An arginine, one of several crowded onto one face of the target, lay against two aspartates of the starting binder. The target was the regulatory protein RecX from Halomonadaceae, and the design was an 86-residue minibinder. Every structure and every effect on binding described here was computed, not measured.

Target sequence: MEKRSSPWRRSSEMAPQTVTTLMEYAVGLLARRDYSVAELHDRLGRRTEDGALIESVIDSLQQQGLQSDTRFAEVFVRSRISRRHGPCRILNELMLKGIEGAAARAALQAADADWYALACEALAARFSAPGNDLREKAKRQRFLAGRGFDGDQTRHALSCAWSPEMDN

Starting binder sequence: EDFEDEDEDETEEEKKRRKAMRFLTAFMLILLKEVVEKRRKAAAERAASGGGVDEDEVEEAGLATVIAVAKRFAPFRDRMLAILAQ

Computed backbone of the complex, before any changes:
Amino acid sequence: MEKRSSPWRRSSEMAPQTVTTLMEYAVGLLARRDYSVAELHDRLGRRTEDGALIESVIDSLQQQGLQSDTRFAEVFVRSRISRRHGPCRILNELMLKGIEGAAARAALQAADADWYALACEALAARFSAPGNDLREKAKRQRFLAGRGFDGDQTRHALSCAWSPEMDN
Amino acid sequence: EDFEDEDEDETEEEKKRRKAMRFLTAFMLILLKEVVEKRRKAAAERAASGGGVDEDEVEEAGLATVIAVAKRFAPFRDRMLAILAQ
Repeated sequence: MEKRSSPWRRSSEMAPQTVTTLMEYAVGLLARRDYSVAELHDRLGRRTEDGALIESVIDSLQQQGLQSDTRFAEVFVRSRISRRHGPCRILNELMLKGIEGAAARAALQAADADWYALACEALAARFSAPGNDLREKAKRQRFLAGRGFDGDQTRHALSCAWSPEMDN
Repeated sequence: EDFEDEDEDETEEEKKRRKAMRFLTAFMLILLKEVVEKRRKAAAERAASGGGVDEDEVEEAGLATVIAVAKRFAPFRDRMLAILAQ
């Protein structure tokens, strides 16, 4: 009904979203970090209900190399490795971000991480000693499981984090 | 945009770079909006004086500006992340 409001309002508040204004918003998000296409789609949906406009912006960003699920996944994996997270947790987080399972596994493989060494590093960063009884060992196992390491990686870390030549 | 605090596992260097990136991004967005609005106003003034400029041409100029700025900024961000991955 009312097209333009009072003269006190800026025209940008009255204007519908255009390709340019939605692109400005998307560029602002991507300048701070990579986004998966699913994350970006959700954020653009908060600014407009025009699905065709959203798809047009996303297609342009992808064609220009500004958004890529493959690049998002690679950067995400490396970030989580630097924080000493294990492969099971990273895989789950990627899938929650909308990365397909095959692509998520490919990103993990491409990182070529030594998950066994990483489990040792995570364990040694949290605990000063290997633990002498079953209760302490269970705590360390639960910690590594929470970080996303599997049973073989956890077993290795428990034997590797401190020299196997203890007093005996 | 909203404050998006990140993981407690971040290193001090990562925190400094993230905060610097946040400020650079905010500054870039302010300048970007000013440049786009200036170009839209110039095109609108030509249309008002009877020029042949239509709204599609104005929109294209603004969009091209946004894409150009983003393309220059994105490689910088990516290079910083690659350095941290070492």

That arginine was the target's Arg83, beside the binder's acidic N-terminal stretch. Elsewhere, binder helices 2 and 3 covered a largely nonpolar patch around the target's Met23, Val27, Ala31 and Leu66. At each step a script made one or two swaps in the parent, meaning the best design so far, and the variant was compared with that parent.

Step 1 combined E59L and A70G in helix 3. The binder's Glu59 had hydrogen-bonded to the target's Thr18 and Thr20 and the backbone of Val19 and Thr20, while Ala70 had rested on the target's Val27 and Leu66. Predicted affinity fell, and the variant had no reliable placement. A leucine side chain cannot hydrogen-bond, and glycine both removes a methyl and loosens a helix, so either swap could have contributed.

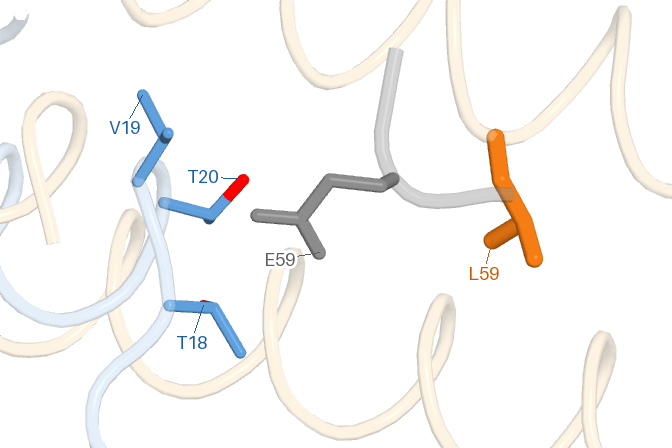
E59L overlaid on the parent's pose, with the old side chain in gray, the new one in orange and the target's Thr18, Val19 and Thr20 in blue. Only one of the repeated predictions is pictured each time, with dashes for its possible hydrogen bonds; only those that persist from model to model count as bonds in the text.

Step 2 was V66I, where the binder's valine had lain against the target's Met23, Glu24 and Val27. The result was a predicted gain, and this variant became the parent. Isoleucine kept all three neighbors and also reached Thr20. Its extra carbon probably filled spare room without changing the branched, nonpolar character of the position.

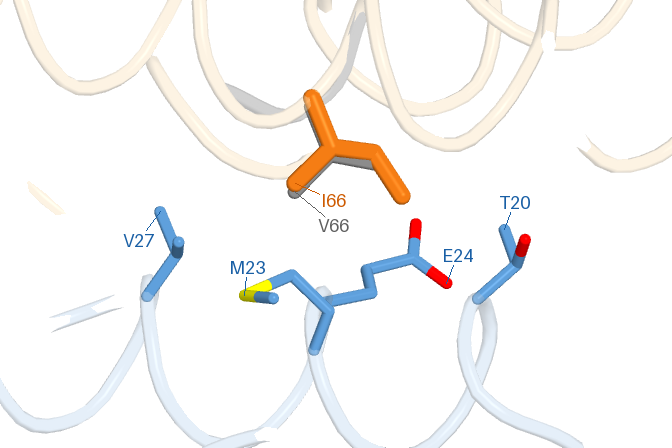
V66I with the target's Thr20, Met23, Glu24 and Val27.

Step 3 paired D7E with L29A. Asp7, in binder helix 1, had formed salt bridges with the target's Arg80 and Arg83, and Leu29, in helix 2, had only grazed Glu24 and Gly28. Predicted affinity fell, with no dependable model of the complex. Since the charge was retained, the longer acid or the loss of leucine's bulk may have been responsible.

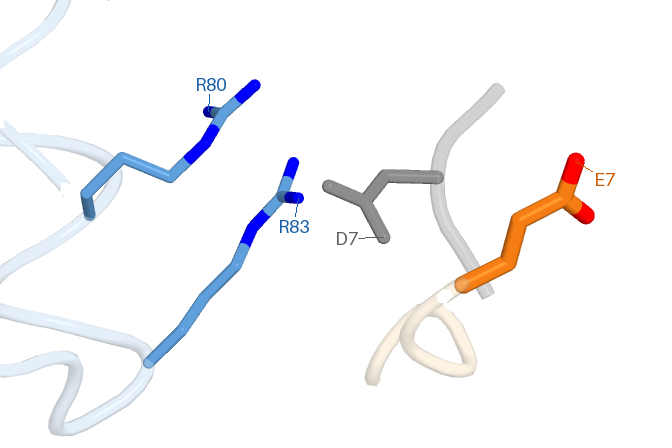
D7E overlaid on the parent's pose, with the target's Arg80 and Arg83.

In step 4, M21V changed a helix 2 methionine that had leaned on the target's Arg32, and A70D changed the alanine facing the target's Val27 and Leu66. A large predicted loss followed, and the binding geometry became uncertain. Pressing a carboxylate against nonpolar side chains was a plausible cost, though the shorter valine may have added to it.

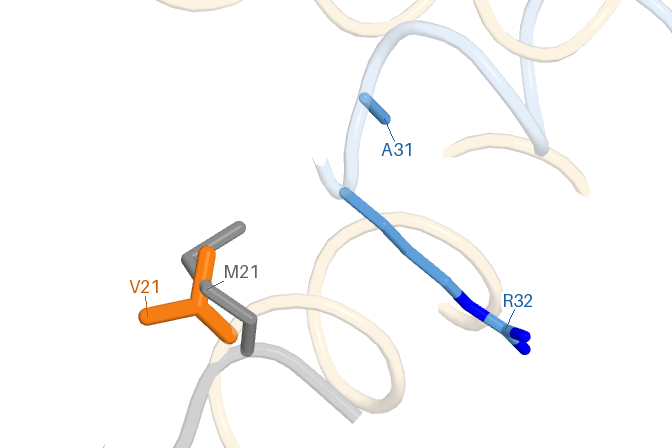
M21V overlaid on the parent's pose, with the target's Ala31 and Arg32.

Step 5 made D7I and E59N, at the binder aspartate paired with the target's Arg80 and Arg83 and the glutamate bonded to Thr18 and Thr20. Predicted affinity dropped sharply, and no trustworthy pose emerged. Isoleucine cannot form salt bridges, and asparagine is shorter than glutamate and uncharged, but this step could not separate the two effects.

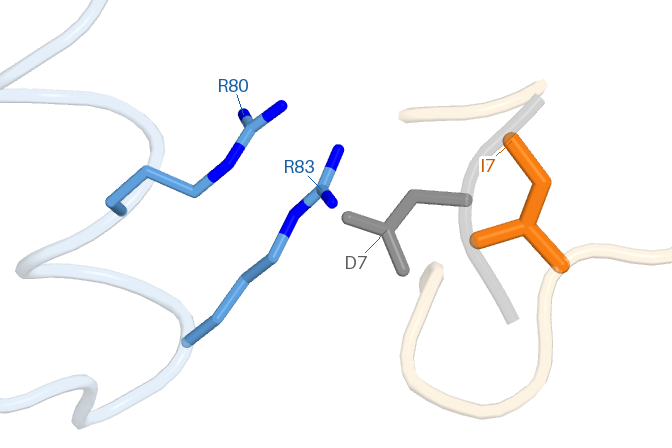
D7I overlaid on the parent's pose, with the target's Arg80 and Arg83.

Step 6 brought F3D and L63K. Phe3, in binder helix 1, had had no consistent partner, and Leu63, in helix 3, had touched the target's Val19 and Met23. Predicted affinity rose, and both swaps were carried forward. Asp3 formed a salt bridge with the target's Arg33. Lys63 kept the leucine's contacts and added a hydrogen bond to the target's Ser60, as suits a long carbon chain with a polar tip. Either new interaction could have supplied the gain.

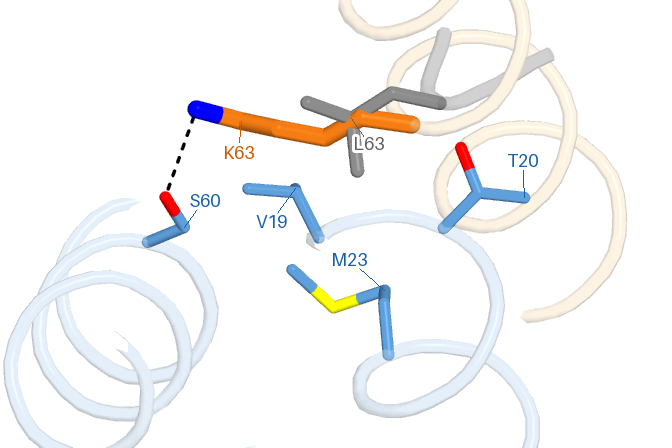
L63K with the target's Val19, Thr20, Met23 and Ser60.

Step 7 joined E1Y to L32N. The binder's terminal Glu1 had made a salt bridge with the target's Arg43, while its Leu32, in helix 2, had just brushed Glu24. The pair gave a large predicted loss and could not be placed with confidence. Tyrosine gave up a charge pair, and asparagine may have weakened the helix or its packing within the binder.

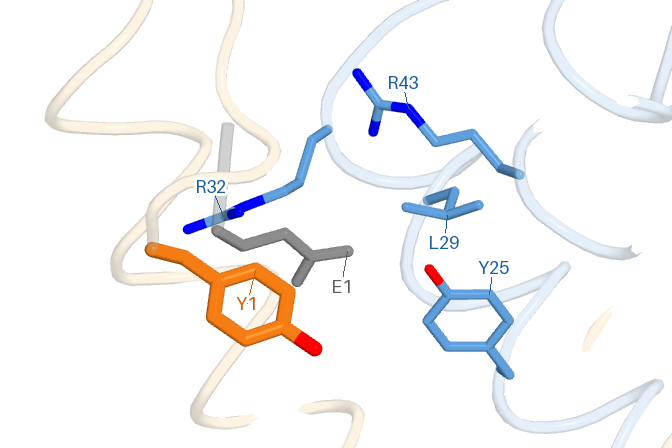
E1Y with the target's Tyr25, Leu29, Arg32 and Arg43.

Step 8 made E59Y alone, replacing the binder glutamate hydrogen-bonded to the target's Thr18 and Thr20. Predicted affinity fell steeply, leaving no credible pose. These threonines sit at the start of a target helix, where exposed backbone NH groups and hydroxyls welcome a carboxylate. Tyrosine probably could not reproduce that arrangement, an explanation that also fit the earlier leucine and asparagine variants.

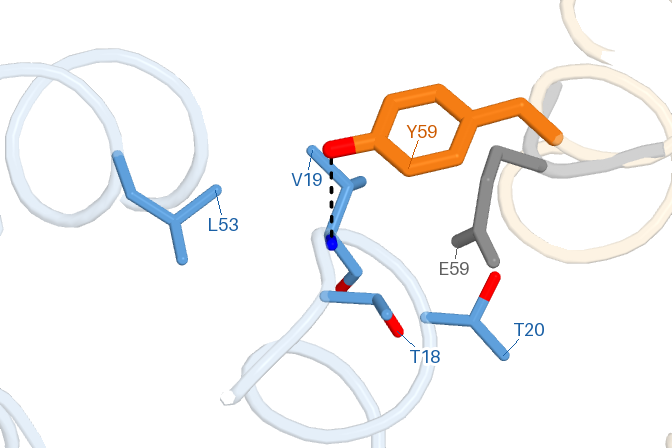
E59Y with the target's Thr18, Val19, Thr20 and Leu53.

Step 9 introduced L32I and F73H. The binder's Leu32 had been in slight contact with the target's Glu24, and Phe73, in helix 3, had covered Ala31. There was a large predicted loss, and the docking was unreliable. Such sparse contacts did not explain its size, although a more polar ring or a differently branched side chain might have disturbed the binder's own packing.

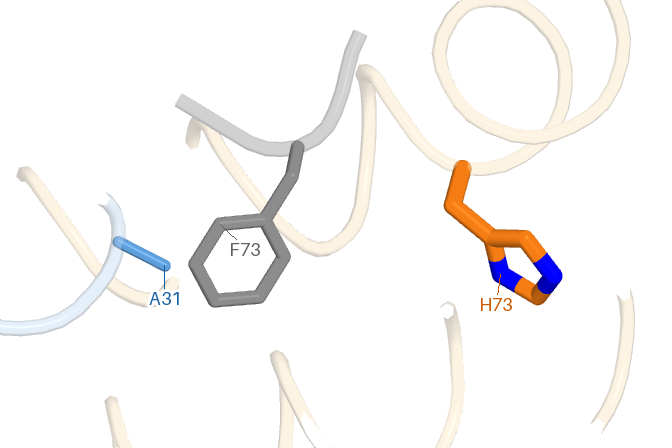
F73H overlaid on the parent's pose, with the target's Ala31.

Step 10 consisted of D9M and I67V. Asp9, in a binder loop, had lain against the target's Arg83, hydrogen-bonded to His85 and formed a salt bridge with Arg147. Ile67, in helix 3, had touched Gln64. Predicted affinity fell a long way, and the model settled on no clear pose. Methionine could replace neither polar interaction, which seemed the likelier cause, but the smaller valine could not be ruled out.

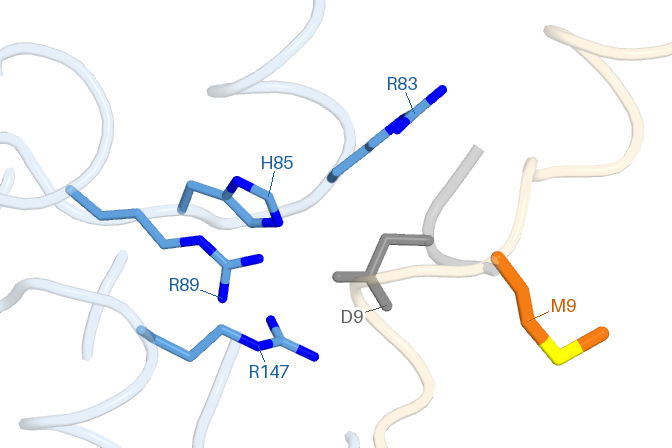
D9M with the target's Arg83, His85, Arg89 and Arg147.

Step 11 was the single swap E14K in helix 2. The binder's glutamate had hydrogen-bonded to the target's Ser79 and Ser82 and made a salt bridge with Arg83. Reversing its charge produced a large predicted loss. Lysine found no stable partner, and the binder's Asp9 also lost its contacts with Arg83, His85 and Arg147. A positive charge facing Arg83 probably unsettled the neighboring loop as well.

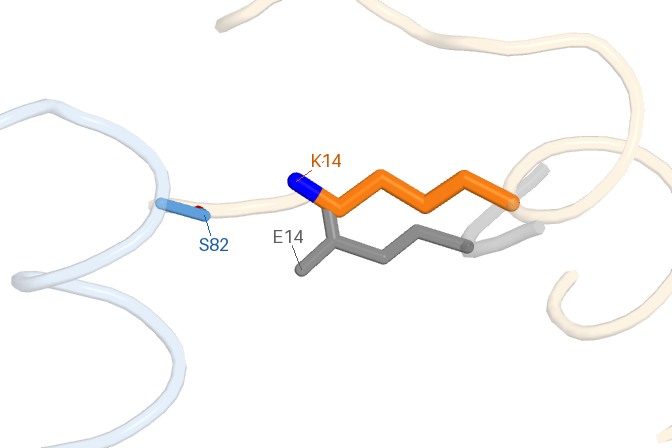
E14K with the target's Ser82, the parent laid onto the variant's pose.

Step 12, K33Y, altered a lysine in binder helix 2 that had rested on the target's Glu24. Predicted affinity fell. Tyrosine only skimmed the glutamate, suggesting that a flexible, positive side chain suited this acidic neighbor better than a neutral ring, even though no salt bridge had been modelled.

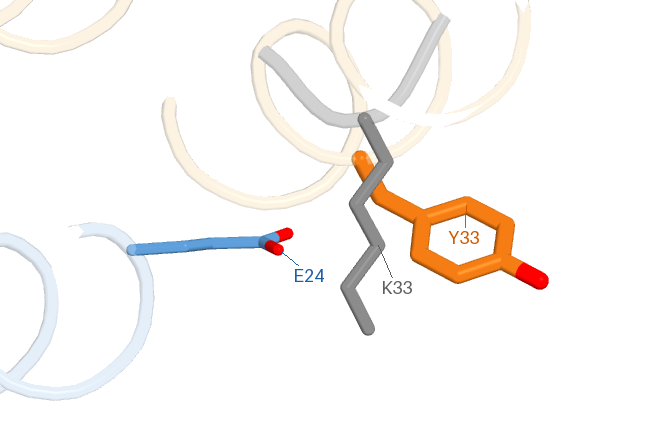
K33Y with the target's Glu24.

Step 13 was V36F, further along binder helix 2, where valine had made only glancing contact with the target's Thr20. The predicted loss was large, and no convincing complex was obtained. The old contact explained little, but the ring may have been too bulky for the space near Thr20 or between the binder's helices.

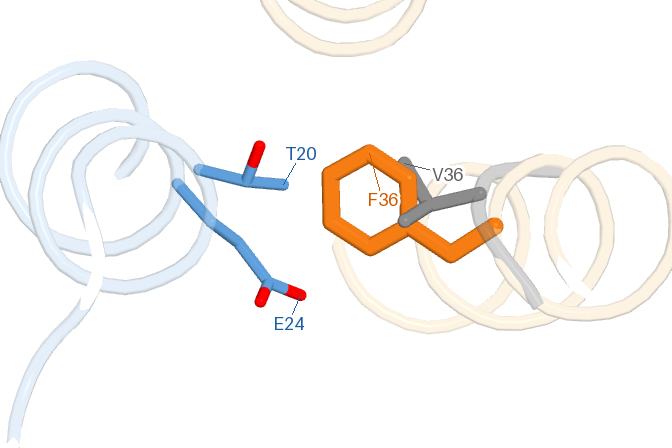
V36F with the target's Thr20 and Glu24.

Step 14 combined D7Y and R22K. The binder's Asp7 had been salt-bridged to the target's Arg83, and its Arg22, in helix 2, had lain against the like-charged Arg32. Predicted affinity rose, and the variant took over as parent. Tyr7 hardly touched Arg83, and Lys22 stayed beside Arg32 with the same charge, so the new side chains offered no clear explanation. The binder's Glu6, however, gained a salt bridge with Arg80 and a backbone hydrogen bond to Arg83, hinting at a useful rearrangement. An acid at position 7 was evidently dispensable in this setting.

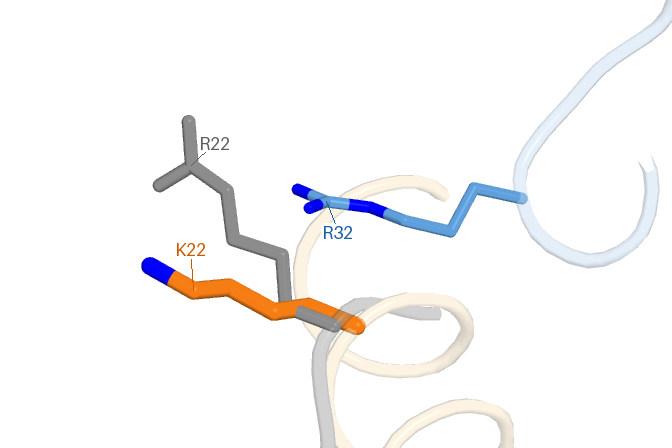
R22K with the target's Arg32.

Step 15 made D2E and F73L. Asp2, in binder helix 1, had bridged to the target's Arg33 and Arg43, and Phe73 had sat on Ala31. Together they caused a large predicted loss. Glu2 held no lasting contact, Leu73 merely grazed Val27 and Ala31, and the binder's Glu6 and Met28 lost contact with Arg80 and Ala31, respectively. Both regions seemed to have loosened, so side-chain length and shape may have mattered even with the chemistry conserved.

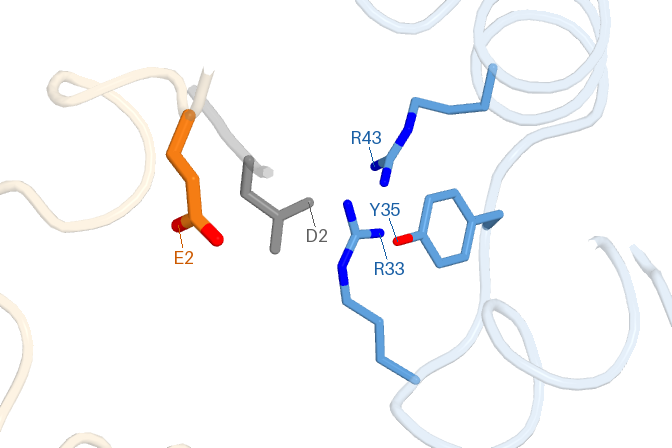
D2E with the target's Arg33, Tyr35 and Arg43.

Step 16 was A74F, at a helix 3 alanine that had had no regular contact with the target. It gave a predicted gain and was kept. The new ring lay against the target's Val27, Leu30, Ala31 and Leu66, and the binder's Thr25 and Arg77 picked up hydrogen bonds to the backbone of Ala31, although Phe73 lost touch with that residue. Phenylalanine probably covered nonpolar surface that alanine had been too short to reach.

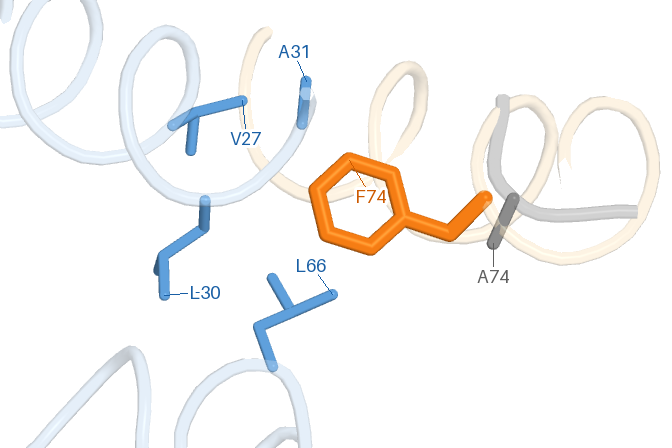
A74F with the target's Val27, Leu30, Ala31 and Leu66.

Step 17 tried T25S in helix 2. The binder's threonine had touched the target's Ala31 and Arg32 and hydrogen-bonded to the Ala31 backbone. Predicted affinity was essentially unchanged, and the parent stayed. Serine kept the packing but not the hydrogen bond, which suggested that this bond contributed little.

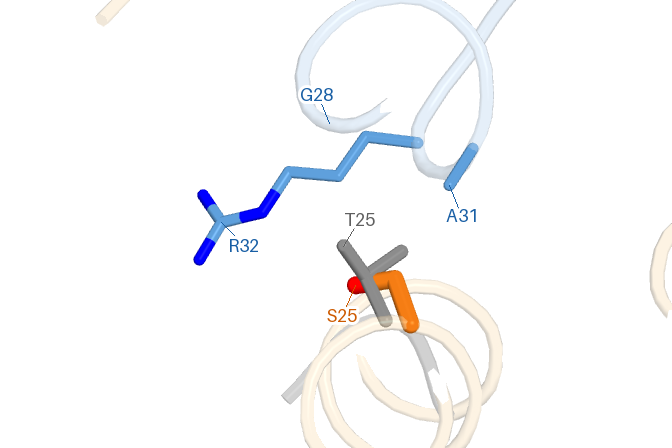
T25S with the target's Gly28, Ala31 and Arg32.

Step 18 paired E12P in binder helix 2 with E60Q in helix 3, where neither glutamate had had a steady partner on the target. Predicted affinity stayed about level, and the swaps were not adopted. Pro12 remained out of contact and Gln60 only brushed the target's Val19, so both positions probably lay outside the working interface.

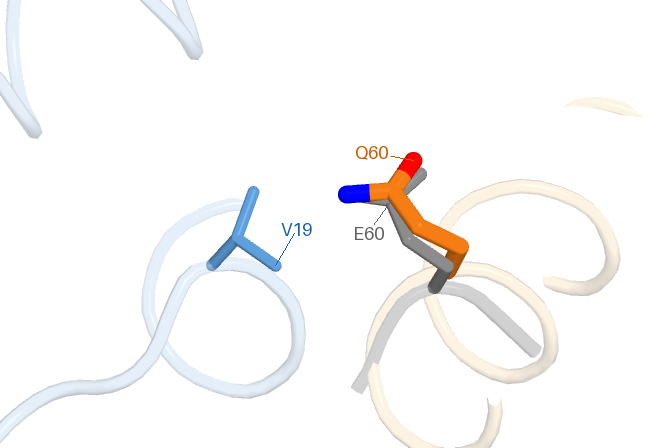
E60Q with the target's Val19.

The best design overall came from step 16 and carried F3D, D7Y, R22K, L63K, V66I and A74F. It showed a large predicted gain over the start, with a confidently modelled interface.

Final binder sequence: EDDEDEYEDETEEEKKRRKAMKFLTAFMLILLKEVVEKRRKAAAERAASGGGVDEDEVEEAGKATIIAVAKRFFPFRDRMLAILAQ

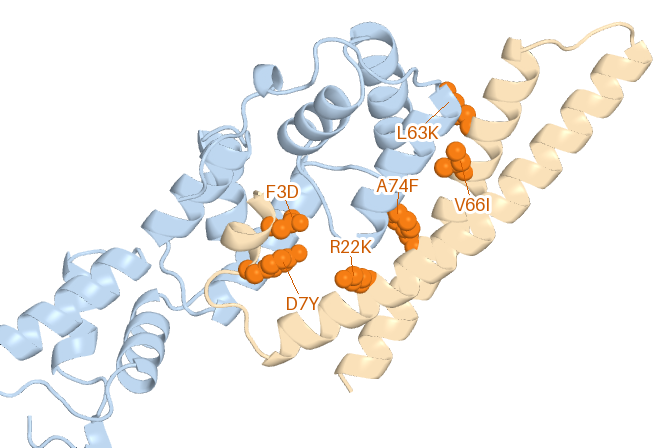
The final complex, with the target in pale blue, the binder in pale orange and side chains that differ from the start as orange spheres.

For this target, the predictions favored well-placed acids at both ends of a nonpolar center. The clearest cases were binder Glu14, facing the target's Arg83, and Glu59, facing Thr18 and Thr20. Binder Glu1, Asp2, Glu6, Glu8 and Asp9 also met target arginines, though none was tested alone. In the center, the predictions favored isoleucine at binder position 66, over the target's Met23 and Val27, and phenylalanine at 74, over its Val27, Leu30, Ala31 and Leu66. At the rim they preferred lysine to tyrosine at binder position 33 and accommodated a lysine at 63 reaching the target's Ser60.

The predictions argued against a positive charge at binder position 14, replacing the glutamate at 59, and a bulky ring at 36. With less certainty, since those swaps came in pairs, they also favored leaving the binder's Leu32, Ala70 and Phe73 alone.